# Editing a minibinder against glutamyl-tRNA amidotransferase

The target is glutamyl-tRNA amidotransferase.

Target sequence: MELITTIDSDIKEAMLARDAARLRGLRSIKAALLLAKTEEGASGTISPETELKVLQKLAKQRKESAEIYREQQRPDLEQTETEELEVIESYLPKQMDPAELEAEIKKIIESSGAASMKDMGRVMGQASKQFAGRADGKTVSETVKRLLS

Starting binder sequence: GPSERERRELLRKMAELYAFLAKRAKDPKARARYYEGLIDALIELGEYDEAWRRTQENIRAQARDRRQ

Structure prediction before any mutation:
Amino acid sequence: MELITTIDSDIKEAMLARDAARLRGLRSIKAALLLAKTEEGASGTISPETELKVLQKLAKQRKESAEIYREQQRPDLEQTETEELEVIESYLPKQMDPAELEAEIKKIIESSGAASMKDMGRVMGQASKQFAGRADGKTVSETVKRLLS
Amino acid sequence: GPSERERRELLRKMAELYAFLAKRAKDPKARARYYEGLIDALIELGEYDEAWRRTQENIRAQARDRRQ
């Protein structure tokens, strides 16, 4: 079943339930999927890979906005972004938090015998396979670099 | 407080105002807020088909904003 069909059903449910935060998140998802569909051309079918990329981009944007509002001491606006983020993440594979990510990378480093930046490529290769879709690649690389330094 | 008929009439006026503002809004954030007010009023009135239509309209406007 195409993601946009599921999103439409969930939008109707959220609208009737008057679930404002959920509805805002779902509208953002559908708007982004509609745009992606237009960019795919007249046949208009979005691959599962594109669906995942759309959701990941939206989640990243919400995380970045939430951090900005936290730094500005605007918890009201931060909460709005966090609520939408939670909706978006409910359609993604479970994402690893920073503590989980660090712990799992430490396990990879220990089990592989990695000791220094010379081993960076080998550790990144294994991490990429193990964390596919559950962690941001930039965050993984930054964490590996820190732990091998 | 106001009778139920008066409350419903106020909701209709609010929906008309929010629809007018949403149509004219140039700022995407303001437009989204006006649509939220419109849709909330429609749901309170039990006008669910119209609320759904306006929700889709809001989503299409949001998609157009993302092209930028």

All structures and binding effects described here come from computation rather than measurement.

## N58K

The N58K variant is predicted to bind far less tightly than the parent sequence, meaning the best design so far, and is set aside. Binder N58, on helix 3, only grazes target R27, and the variant has no reliable placement on the target. Lysine would bring a positive charge near that arginine, so repulsion is a plausible cause.

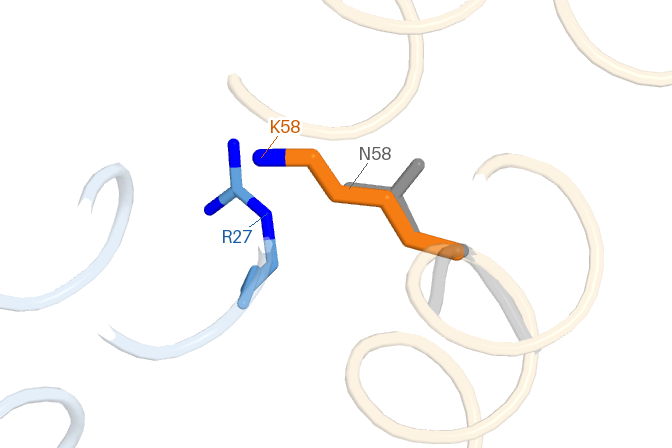
N58K overlaid on the parent pose beside target R27, with the old side chain gray, the new one orange and target residues blue. Here and below, any dashes link polar atoms that lie close in one sampled model; the text follows the consensus of the predictions, so the two can differ.

## A63K

The A63K edit severely compromises predicted affinity and is dropped. Binder A63, on helix 3, rests against target A31 and L34, whereas the lysine variant finds no convincing fit. A long, charged side chain probably cannot be accommodated on this compact nonpolar patch.

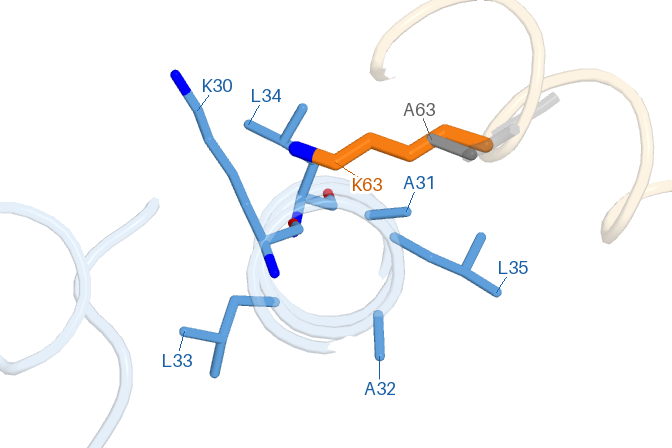
A63K overlaid on the parent pose, with target residues K30 through L35.

## Q62H

Carrying Q62H, the binder is greatly impaired in predicted binding, so glutamine stays. Binder Q62, on helix 3, hydrogen-bonds to target S28 and lies against target A31. The histidine's contacts are uncertain, but its rigid ring may adapt less readily to this surface than a flexible amide side chain.

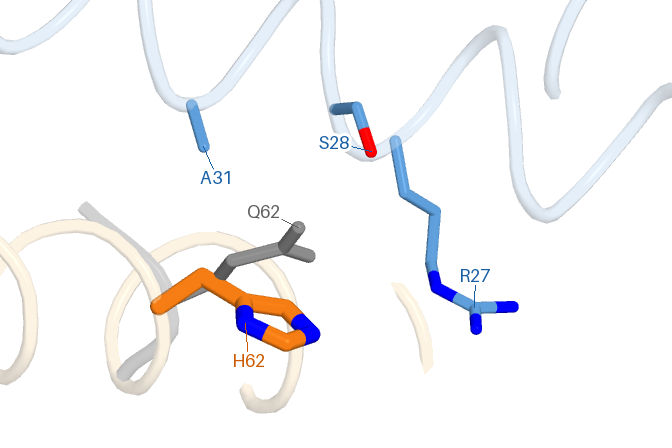
Q62H overlaid on the parent pose, with target R27, S28 and A31.

## I59M

In the I59M variant, the binder's modelled hold on the target is much weaker, and the edit is discarded. Binder I59, on helix 3, nestles among target R27, K30 and A31, while methionine yields no dependable complex. Both side chains are nonpolar, which suggests that isoleucine's branched shape matters.

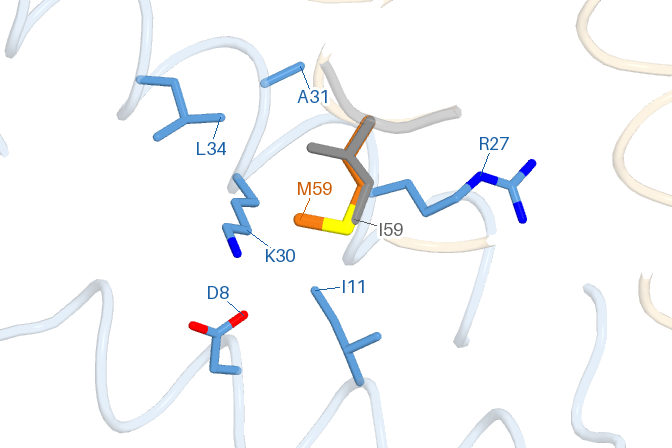
I59M overlaid on the parent pose, with target residues including R27, K30 and A31.

## I43T

I43T leaves the design a far weaker predicted binder and is not retained. Binder I43, on helix 2, contacts target M15, as do binder I39, A51 and W52. The variant cannot be placed with confidence, perhaps because the smaller, more polar threonine leaves a gap in this hydrophobic enclosure.

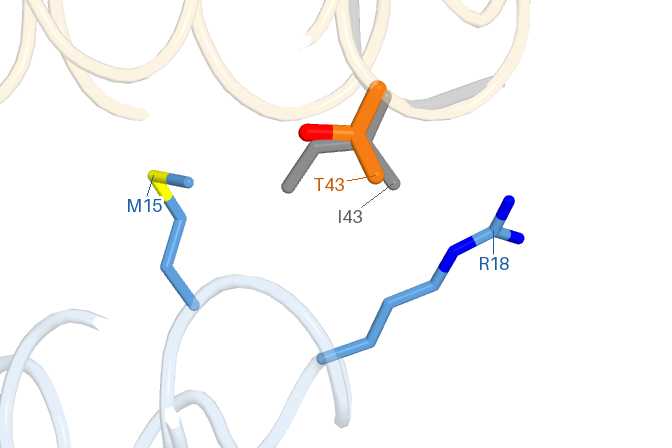
I43T overlaid on the parent pose, with target M15 and R18.

## W52L

With W52L in place, the target is expected to be engaged far worse than by the parent sequence, which stands. Binder W52, on helix 3, spans target I11, K12 and M15. No trustworthy contacts emerge for leucine, which is probably too small to cover the same stretch of helix.

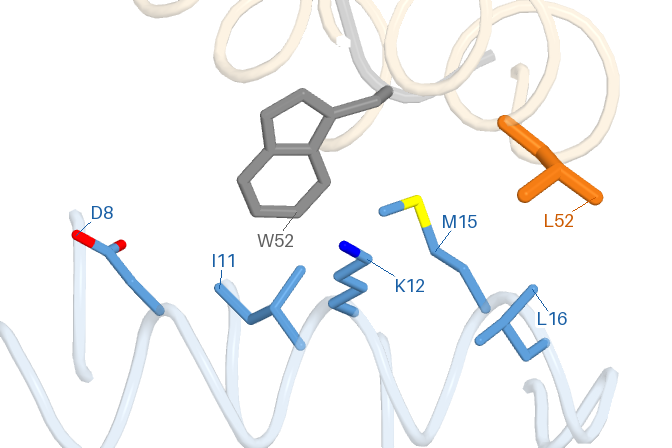
W52L with target D8, I11, K12, M15 and L16.

## E36W

The E36W variant is computed to bind much less tightly than the parent sequence and is set aside. Binder E36, on helix 2, forms a salt bridge with target R27, and the variant's binding mode is unresolved. Losing the negative charge, adding a bulky ring, or both could be responsible.

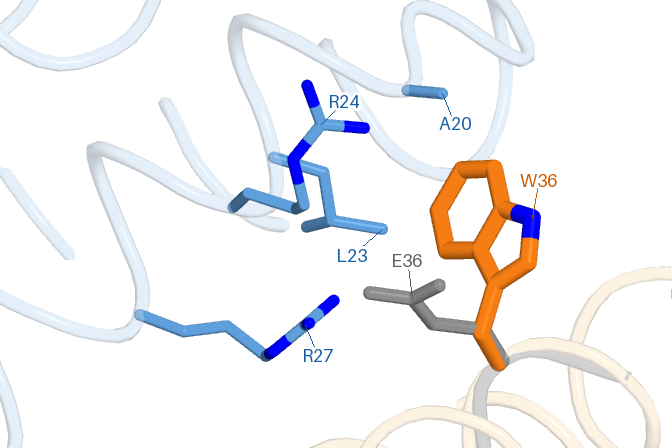
E36W overlaid on the parent pose, with target A20, L23, R24 and R27.

## I59K

The I59K edit sharply compromises predicted affinity, so isoleucine remains. Two target neighbours of binder I59, R27 and K30, carry positive charges at the ends of hydrocarbon stems. Lysine gives no credible bound arrangement and probably trades close nonpolar packing for repulsion.

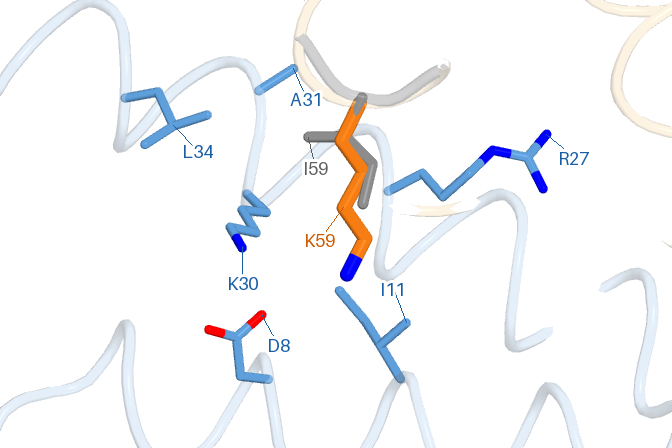
I59K overlaid on the parent pose, with target residues including R27, K30 and A31.

## A51V

Carrying A51V, the binder is heavily impaired in modelled binding, and the edit is dropped. Binder A51, on helix 3, lies directly against target M15. The variant has no well-defined position on the target, possibly because valine's extra methyl groups crowd the methionine or the binder's own helices.

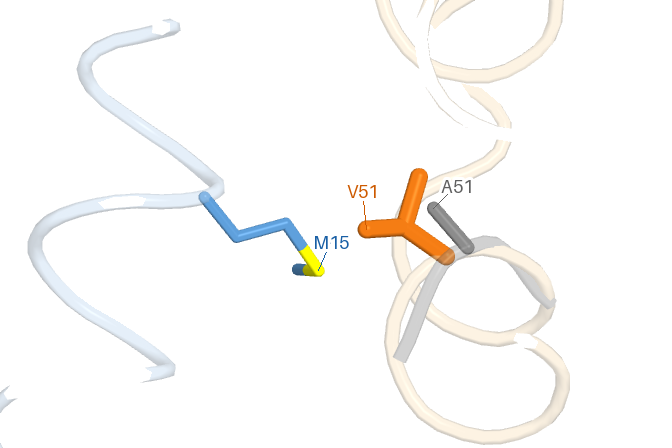
A51V overlaid on the parent pose beside target M15.

## A63V

In the A63V variant, the binder's predicted hold is stronger, and this design becomes the parent sequence. Binder V63 touches target A31 and L34, as alanine does, and probably fills the patch more fully without lysine's length or charge.

Contacts also shift elsewhere. Binder E36 moves its salt bridge from target R27 to R24, while binder I39 and Y48 gain packing against target R27 and M15, respectively. Binder E44 loses its packing with target R18, and binder Q62 its hydrogen bond to target S28, so that bond appears dispensable.

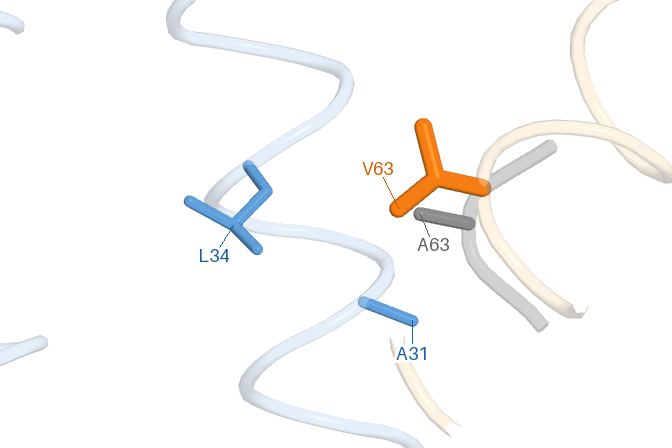
A63V with target A31 and L34.

## I59L

I59L leaves the design a much weaker predicted binder and is discarded. The parent's I59 fits against target R27, K30 and A31, but the leucine variant cannot be positioned reliably. Since leucine has the same size and differs in where it branches, shape is again the likely requirement.

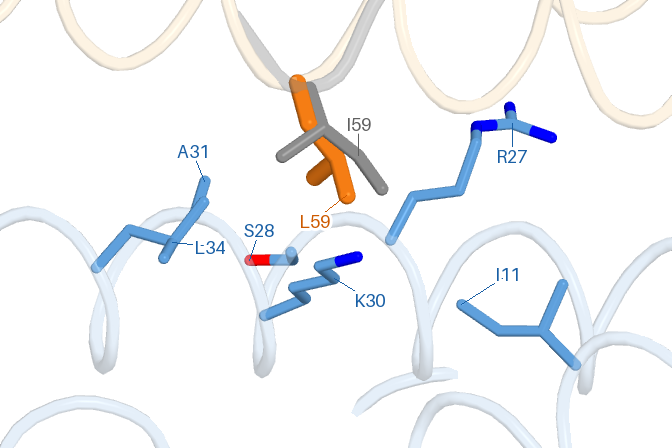
I59L overlaid on the parent pose, with target residues including R27, K30 and A31.

## W52M

With W52M in place, modelled engagement of the target is far worse, so tryptophan stays. In the parent sequence, W52 covers target D8, I11, K12 and M15, whereas methionine's contacts remain uncertain. Together with W52L, this suggests that hydrophobicity cannot substitute for a broad, flat ring.

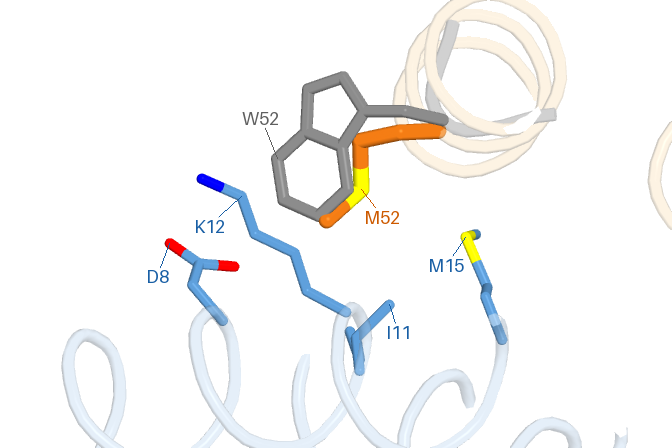
W52M with target D8, I11, K12 and M15.

## R66L

The R66L variant is predicted to bind more tightly than the parent sequence, and the edit is carried forward with A63V. On helix 3, binder R66 contacts target A32 and L35, whereas L66 contacts target A31 and L35. Binder V63 also gains contact with target L35.

Leucine plausibly suits this nonpolar surface better. The edit also removes a positive charge that lies near target R62 in the starting design, which may contribute.

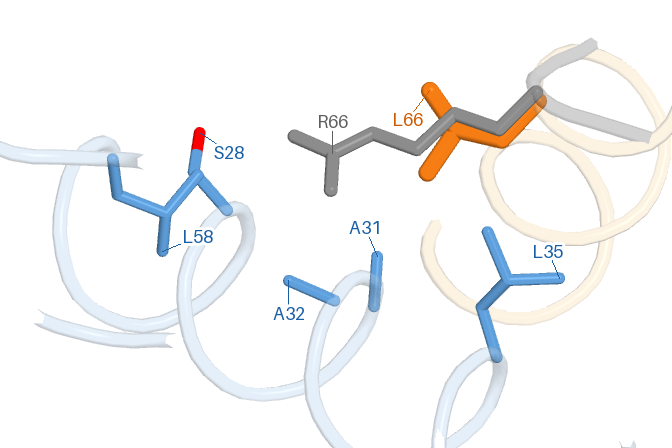
R66L with target residues including A31, A32 and L35.

## V63L

The V63L edit greatly compromises computed affinity and is not kept. Binder V63 sits against target A31, L34 and L35, while leucine produces no convincing complex. The site appears to have limited room, enough for valine but not for the longer leucine or lysine.

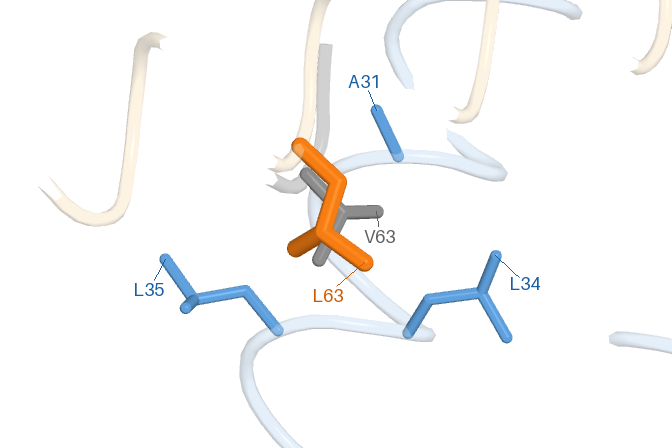
V63L with target A31, L34 and L35.

## I39V

Carrying I39V, the binder is improved in predicted binding, and the edit joins the parent sequence. On helix 2, binder I39 leans on target R27, whereas the shorter V39 meets target M15. Binder E36 returns its salt bridge from target R24 to R27, binder D40 gains one with target R18, and binder N58 settles against target R27. Binder Y48 and T55 lose their packing with target M15.

Removing one carbon may let helix 2 seat more favourably, although no single contact change can be credited.

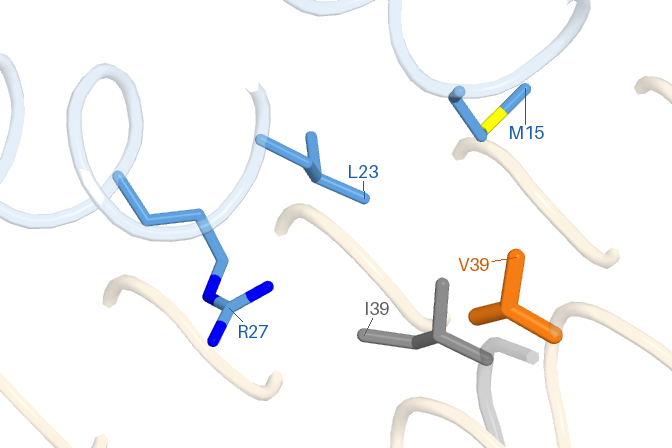
I39V with target M15, L23 and R27.

## A51G

In the A51G variant, the binder's predicted hold is essentially unchanged, and the parent sequence is retained. Binder A51 presses against target M15, which G51 hardly reaches. Read alongside A51V, this suggests that staying small matters more here than the methyl group's contact.

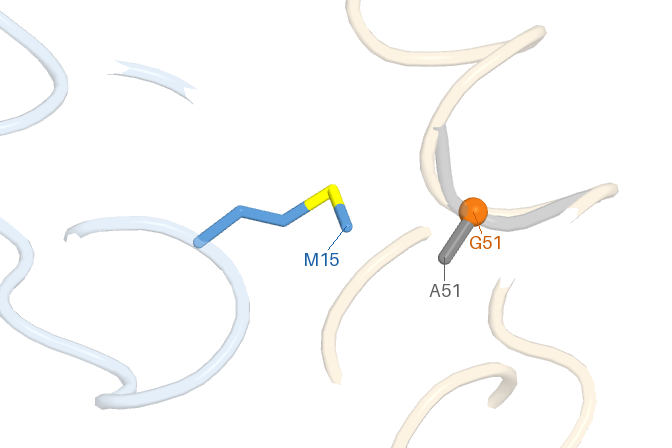
A51G beside target M15.

## A63V/R66L/I39V

The best design overall carries A63V/R66L/I39V. It is predicted to bind far better than the starting binder, and its interface is modelled with confidence.

Final binder sequence: GPSERERRELLRKMAELYAFLAKRAKDPKARARYYEGLVDALIELGEYDEAWRRTQENIRAQVRDLRQ

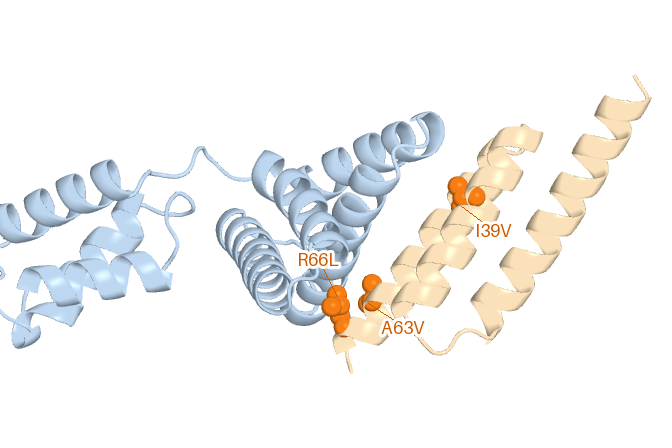
The whole final complex, with the target pale blue, the binder pale orange and the side chains changed by A63V/R66L/I39V as orange spheres.

## What the target wants from a binder

The predictions favor closely fitted nonpolar side chains on two helical patches of the target. Around target M15, they favor a broad tryptophan at binder position 52, isoleucine at 43, valine at 39, and alanine or glycine at 51. Along target R27 to L35, they favor isoleucine at binder position 59, valine at 63 and leucine over arginine at 66. Acidic residues complement the bordering arginines, with binder E36 pairing with target R27 and binder D40 and E44 with target R18, although the latter two pairings are not tested by any edit.

The predictions argue against lysine at binder positions 58 and 59, near the target's positive charges, and against tryptophan at 36, threonine at 43 and histidine at 62. They also disfavor swapping the ring at 52 for an aliphatic chain, or exceeding the size of alanine at 51 or valine at 63. Even leucine or methionine at 59 is costly, so predicted binding appears to depend on the shape of each side chain as well as its hydrophobicity.